Scientist: A tyrosine sits on a target helix, just after an isoleucine, where the binder's two interface helices meet it. The protein is a MarR family winged helix-turn-helix transcriptional regulator from Butyricicoccus.

The target sequence is MNDCGLHADDLGYLIKQISDKMRANADAVFRKHGLTYSQVHVLSFVQACGGSATQKEIEIYLDVSHPTIVGLVSRLEKSGFVTSHVDENNRRNKIVCVTKKAQQTRESLEIERQKTERRLEQALGQQEREQLMHLLSRLSQIL

The starting 64-residue minibinder is MSEELRELAERYLRAARRAAGAPTEEGLEAFVEAYNEYRRLIRERGDTPETKEALRRRIARLQQ

Predicted complex (target, then binder):
């Protein structure tokens, strides 16, 4: 009779719901800066690589098709977040470099991330936040 | 850089990507560590048989 709450109160369901809400919030923040989630991931990767990476390296990291990465890089270049030039060691591939605009946007996104983190802390209190972080870390290690 | 080294580097990065489980923050950090290691090997040792063998060993470890 009752399809009941097979998922109603289990940890997996609640974790997924929170994750989905956090993703929606992040997407809204990214949109304010003219960026999609995928574009932010390209920028994050290239920035983590010291400011430049080949298009092939980005393709491998994001695990996307070649046409997909070409499109992502093209849109980022048009918006001023990256520049590109031909890889002298492989003329079929591009070296992608983040711009000052990308670096400034990273700073703004970090401010927004900190605002979100403060909202979570205010909802839970510092002690509860620390306890939750510990428990989530333990769960992450077994998954 | 030679075609063989380039192909090995790509194989290495793909193996690292699978092992890192990207695109999480933890996965990004793990992949970037592997990325920096490959760049360091090439910078310090150049395009040599030793570099290629080091990459092959790292690929094997990542695939275990």
């Amino acid at each position: 009779m009752n399809d009941c709450g097979l998922h109603a109160d289990d940890l997996g369901y609640l974790i997924k719901q929170i994750s989905d809400k956090m993703r929606a919030n992040a997407d809204a923040v990214f949109r304010k800066h003219g960026l999609t989630y995928s574009q932010v991931h390209v920028l994050s990767f290239v920035q983590a690589c010291g400011g430049s990476a080949t298009q092939k390296e980005i393709e491998i990291y994001l695990d996307v098709s070649h046409p997909t990465i070409v499109g992502l890089v093209s849109r980022l270049e048009k918006s001023g977040f990256v520049t590109s030039h031909v890889d002298e060691n492989n003329r079929r591939n591009k070296i992608v470099c983040v711009t000052k605009k990308a670096q400034q946007t990273r700073e703004s996104l970090e401010i927004e991330r900190q605002k979100t983190e403060r909202r979570l802390e205010q909802a839970l209190g510092q002690q509860e936040r620390e306890q939750l972080m510990h428990l989530l870390s333990r769960l992450s290690q077994i998954l | 850089m030679s075609e063989e080294l380039r192909e090995l580097a790509e194989r290495y990065l793909r193996a690292a990507r699978r092992a890192a489980g990207a695109p999480t923050e933890e996965g990004l950090e793990a992949f970037v560590e592997a990325y920096n290691e490959y760049r360091r090997l090439i910078r310090e040792r150049g395009d040599t048989p030793e570099t290629k063998e080091a990459l092959r060993r790292r690929i094997a470890r990542l695939q275990q």

Colleague: That tyrosine is the target's Y61. All structures and binding effects here are computed, with none measured in a laboratory. Each variant is compared with the parent, the best design so far. The binder residues we discuss are numbered below 40, the target's above.

Scientist: Binder L13 rests on target I60, and L28 on F45, A48 and Y61. Does the L13F/L28K variant retain less predicted affinity than the parent?

Colleague: Yes, far less. F13 reaches E57 and I60, while K28 hydrogen-bonds to S44 but loses F45 and A48. A charge may suit that greasy patch poorly, though either swap could be responsible.

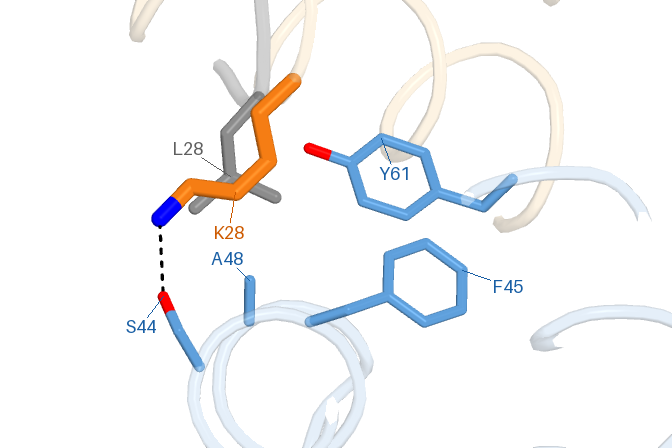
L28K beside target S44, F45, A48 and Y61, with the old side chain gray, the new orange and the target blue. The close-ups each come from a single predicted structure, whose polar contacts are dashed; the text goes by what most predictions agree on, which may be fewer bonds.

Scientist: In the model, does L28F, at that same patch, tighten or loosen the complex?

Colleague: It tightens it and becomes the parent. F28 covers S44, F45 and Y61, and V32 gains F45. The ring probably fits well against the target's aromatics.

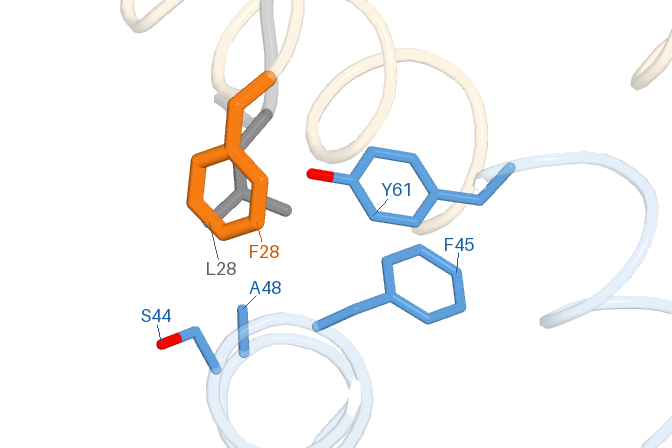
L28F beside target S44, F45, A48 and Y61.

Scientist: P23 now has no lasting contact, while Y35 touches C49 and hydrogen-bonds to E57. In which direction does P23N/Y35R push predicted binding?

Colleague: Upward, so both carry forward. N23 makes no lasting contact either. R35 bonds to the C49 and S52 backbone, and both it and R39 form salt bridges with E57. Charge pairing is a plausible reason, but neither swap is isolated.

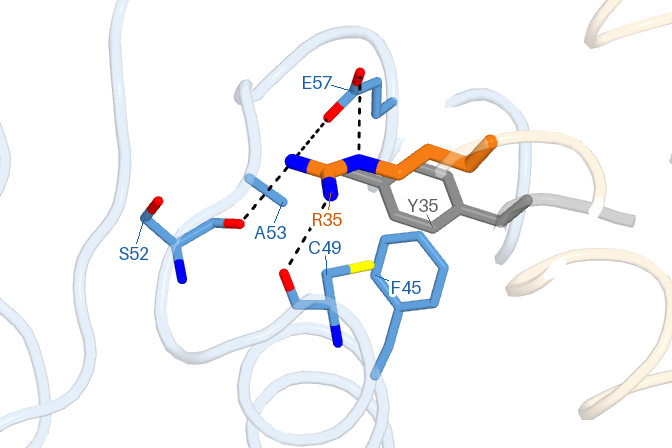
Y35R beside target C49, S52 and E57.

Scientist: R6 lies near the target's like-charged R92. Does R6E retain less predicted affinity?

Colleague: No, about the same, so the parent stays. E6 hydrogen-bonds to N90, but this loop contact seems to matter little.

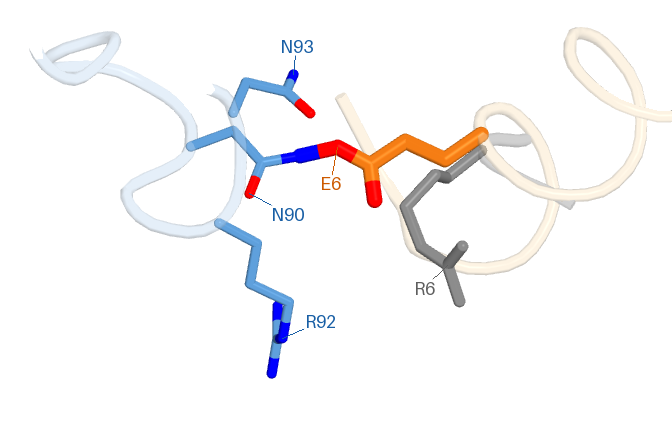
R6E beside target N90, R92 and N93.

Scientist: R17 lies against Y61 and hydrogen-bonds to its backbone. Does R17V tighten or loosen the modelled complex?

Colleague: It loosens it greatly. V17 has no lasting contact, and F28 and V32 lose some packing. Valine presumably lacks both the reach and the hydrogen-bond donor.

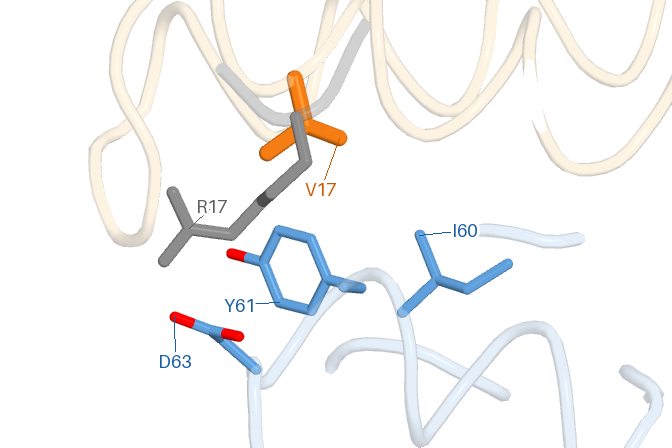
R17V beside target I60, Y61 and D63.

Scientist: L13 touches I60, and R35 engages C49, S52 and E57. Which way does L13W/R35Y push predicted binding?

Colleague: Far downward, and the binder shifts position. W13 meets E57 and I60. Y35 hydrogen-bonds to E57 but lacks the salt bridge and backbone bonds. Those losses or tryptophan's bulk could explain it.

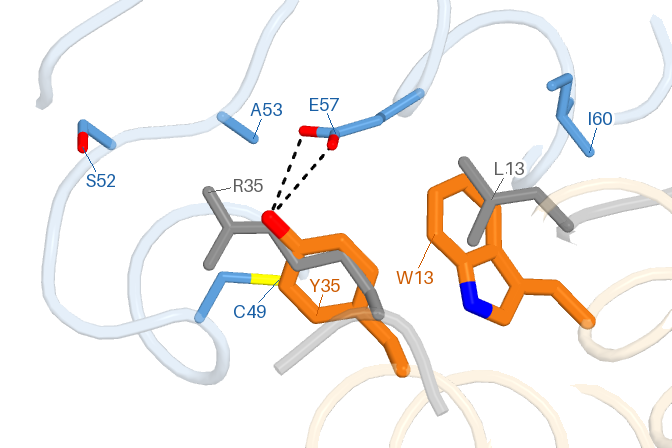
L13W/R35Y beside target C49, S52, E57 and I60.

Scientist: M1 has no steady contact, and R17 holds Y61. Does M1I/R17S retain less computed affinity?

Colleague: Yes, less. Neither new residue settles against the target. Serine is probably too short to reach the Y61 backbone, though it is not tested alone.

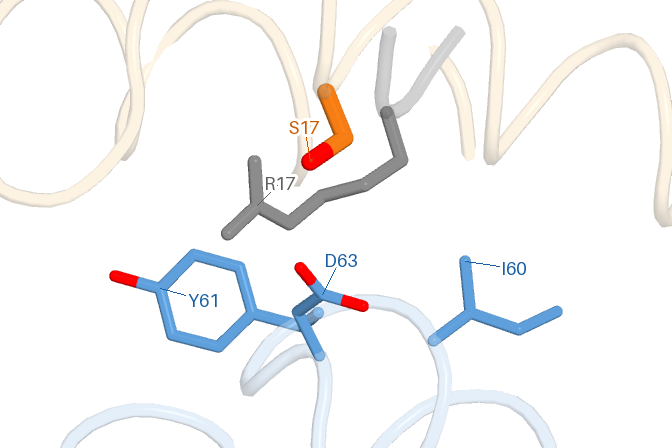
R17S beside target I60, Y61 and D63.

Scientist: L13 meets I60, while F28 spans S44, F45, A48 and Y61. Does L13I/F28L tighten or loosen the modelled complex?

Colleague: Neither, to any real extent, and the parent stays. I13 keeps I60, and L28 keeps all but S44. Similar hydrophobic side chains apparently preserve the fit.

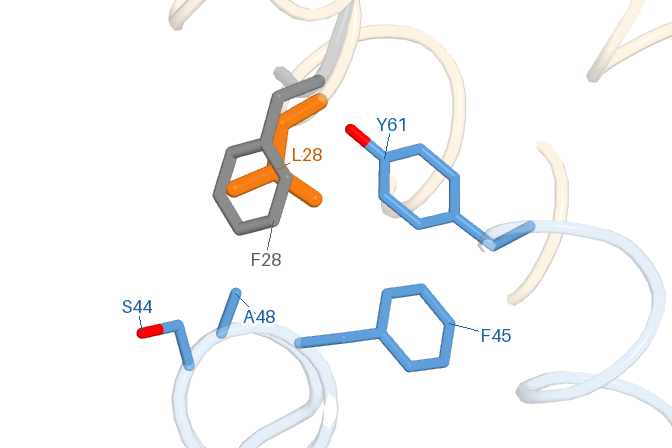
F28L beside target S44, F45, A48 and Y61.

Scientist: E3 forms a salt bridge with R92, and F28 covers its patch. Where does E3S/F28T push predicted binding?

Colleague: Nowhere much, so neither is kept. S3 loses the bridge, and T28 touches only Y61, with a hydrogen bond. That bond and a new contact between V32 and C49 may offset the losses.

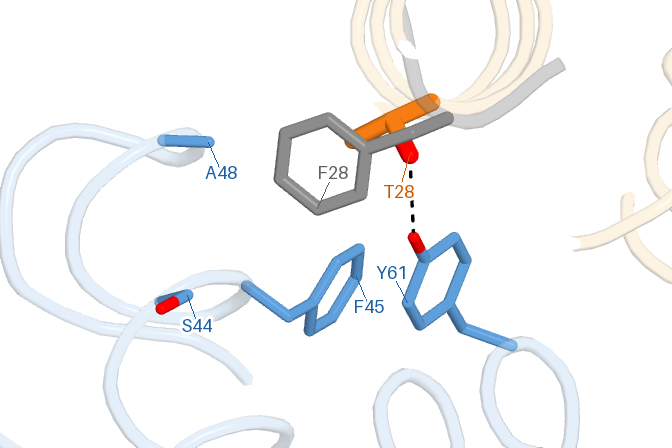
F28T beside target S44, F45, A48 and Y61.

Scientist: L13 sits on I60, and Y38 hydrogen-bonds to E57. Does L13K/Y38L retain less predicted affinity?

Colleague: Yes, much less. K13 leaves I60 to pair with E57, and L38 loses contact. The new salt bridge seemingly cannot replace what the two swaps remove.

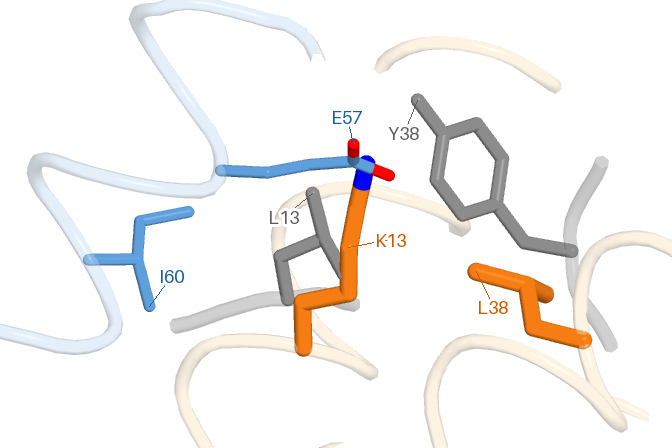
L13K/Y38L beside target E57 and I60.

Scientist: R17 bonds to Y61, and F31 nestles against F45, I60 and Y61. Does R17A/F31L tighten or loosen the modelled complex?

Colleague: It loosens it. A17 loses its hold, and L31 keeps F45 and Y61 but misses I60. This fits the earlier losses at 17, leaving the effect of F31L uncertain.

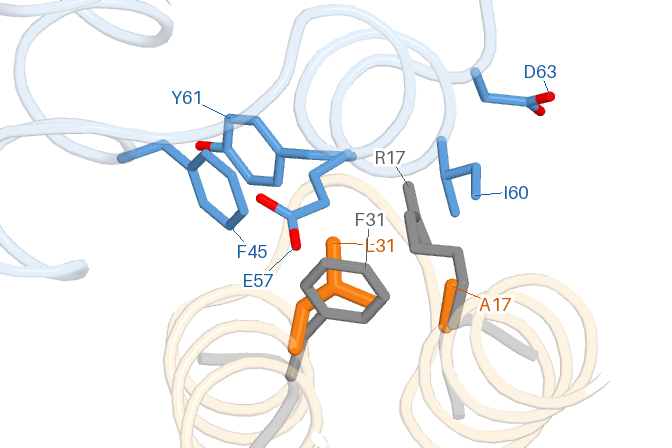
R17A/F31L beside target F45, I60 and Y61.

Scientist: R14 touches I60 near the positive K56. In which direction does R14Y push computed binding?

Colleague: It stays roughly put, and so does the parent. Y14 keeps I60, and the charge repulsion it removes was probably mild.

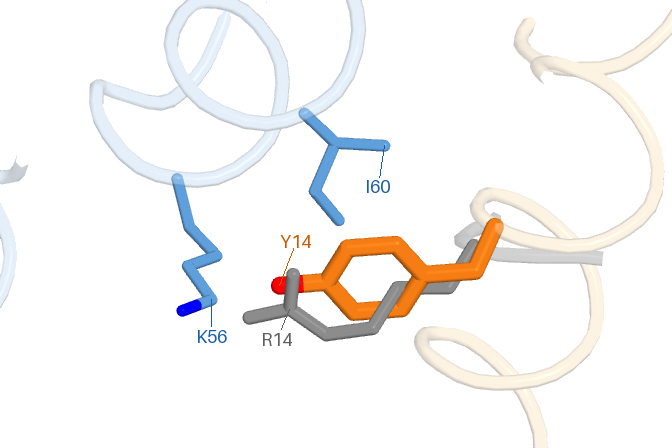
R14Y beside target K56 and I60.

Scientist: L13 contacts I60, and R39 pairs with E57. Does L13V/R39E retain less predicted affinity?

Colleague: Yes, far less. The binder has no reliable placement, so its contacts cannot be read. E39 might repel E57, or valine might be too short.

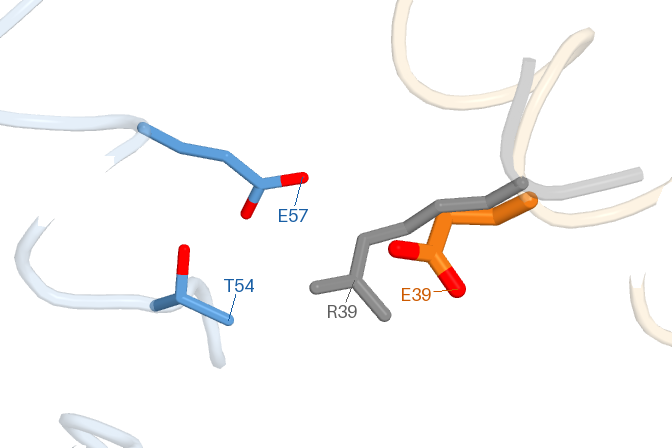
R39E beside target T54 and E57.

Scientist: With F28 on its patch and R39 bridging to E57, does F28H/R39Q tighten or loosen the modelled complex?

Colleague: It loosens it. H28 keeps only Y61, and Q39 trades the salt bridge for a hydrogen bond. Threonine at 28 also lost packing without an overall penalty, so the charge may matter, but the swaps are not separated.

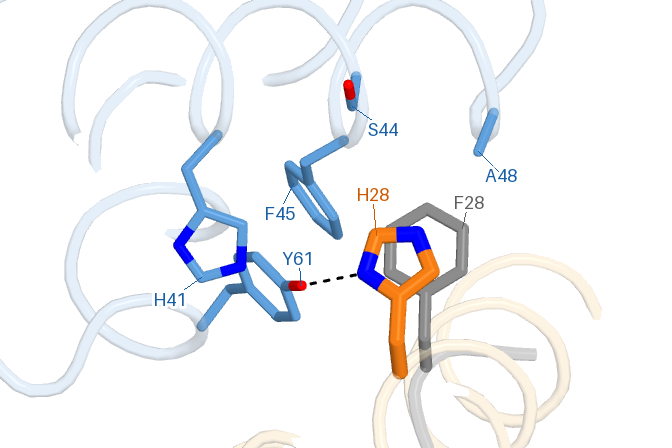
F28H beside target S44, F45, A48 and Y61.

Scientist: Which way does L13A, shortening the side chain on I60, push predicted binding?

Colleague: Sharply downward. A13 no longer reaches the target, and F28 and Y38 lose some packing too. This single swap suggests that covering I60 steadies the wider interface.

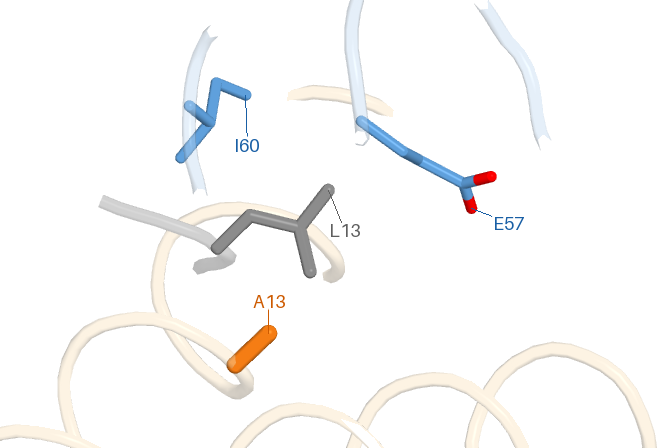
L13A beside target E57 and I60.

Scientist: R17 both touches Y61 and bonds to its backbone. Does R17Y retain less computed affinity?

Colleague: Yes, much less. Y17 still touches Y61, but the hydrogen bond is gone. Every replacement tried here loses that bond, so packing alone seems insufficient.

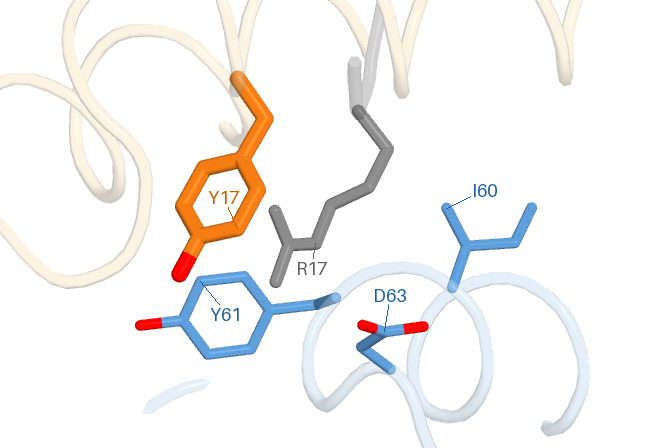
R17Y beside target I60, Y61 and D63.

Scientist: T24 has no lasting contact, and F28 spans S44, F45, A48 and Y61. Does T24L/F28L tighten or loosen the modelled complex?

Colleague: It tightens it, giving a new parent. L24 tucks against H41, Y61 and L62, with a backbone hydrogen bond to Y61. L28 keeps F45, A48 and Y61, and E25 gains H41. The broader hydrophobic surface probably helps, though T24L is not tested alone.

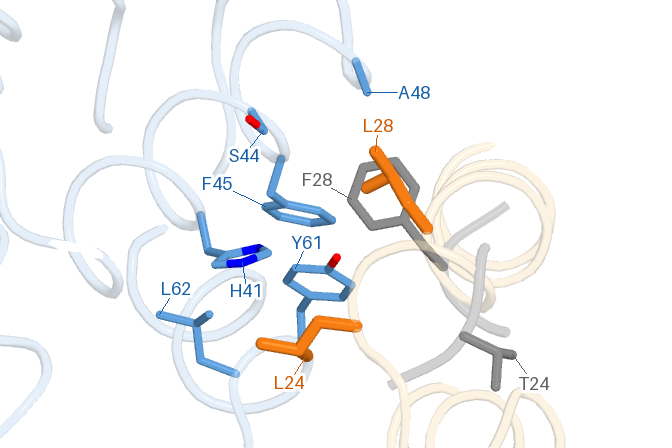
T24L/F28L beside target H41, F45, A48, Y61 and L62.

Scientist: E25 now touches H41, and L28 lies on F45, A48 and Y61. Where does E25Q/L28Y push predicted binding?

Colleague: Far downward. Y28 adds a bond to the S44 backbone, but Q25 and L24 lose H41, and L24 loses its bond to Y61. Together the swaps may unseat L24.

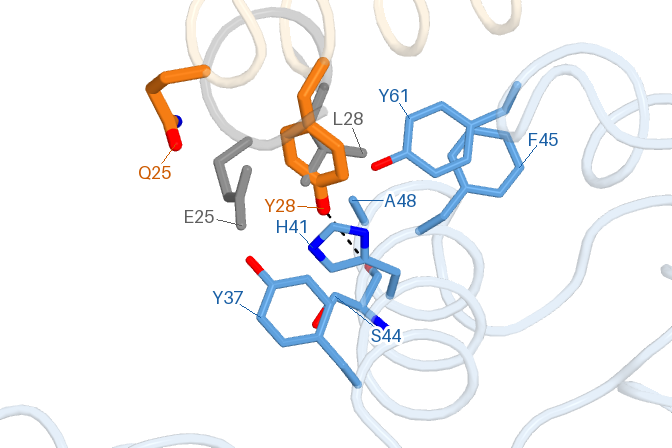
E25Q/L28Y beside target H41, S44, F45 and Y61.

Scientist: Does L28Y alone, on that same patch, retain less predicted affinity?

Colleague: Yes, though the drop is smaller, suggesting E25Q added to the damage. Y28 keeps the patch and bonds to the S44 backbone, while V32 loses C49. Since phenylalanine helped earlier, the hydroxyl or crowding beside L24 may be the cost, but the contacts don't settle it.

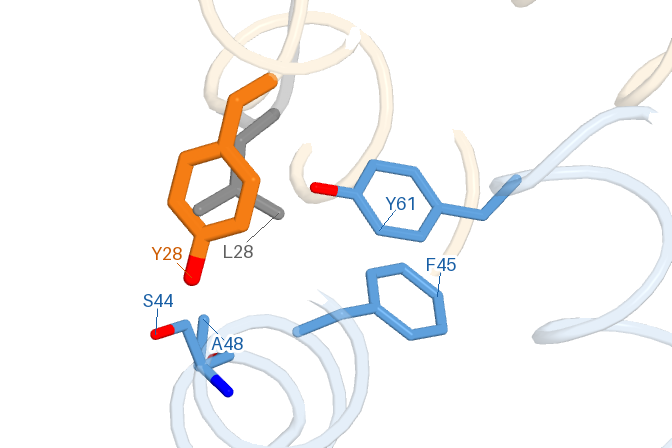
L28Y beside target S44, F45, A48 and Y61.

Scientist: Which design is best overall?

Colleague: The one carrying P23N/T24L/Y35R, with leucine restored at 28. It is predicted to bind far better than the start, with a confidently modelled interface.

Its sequence is MSEELRELAERYLRAARRAAGANLEEGLEAFVEARNEYRRLIRERGDTPETKEALRRRIARLQQ

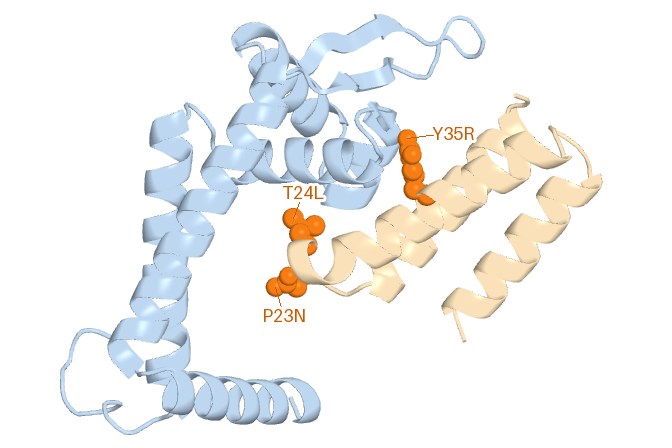
The final complex, with the target pale blue, the binder pale orange and side chains that differ from the start as orange spheres.

Scientist: What does this target want from a binder?

Colleague: The predictions favor hydrophobic cover around the target's F45, I60 and Y61. That means leucine or perhaps isoleucine at binder position 13, leucine at 24 and leucine or phenylalanine at 28, supported by F31 and V32. They favor arginine at 17 for the Y61 backbone, and R35, Y38 and R39 around the acidic E57, although the evidence for those three comes from paired swaps. Positions 6 and 14 look tolerant.

They argue against replacing R17, shrinking L13 or putting tyrosine at 28 alongside L24. Less certainly, they also disfavor aromatics at 13, lysine at 13 or 28, losing E25 and removing the positive charge at 39.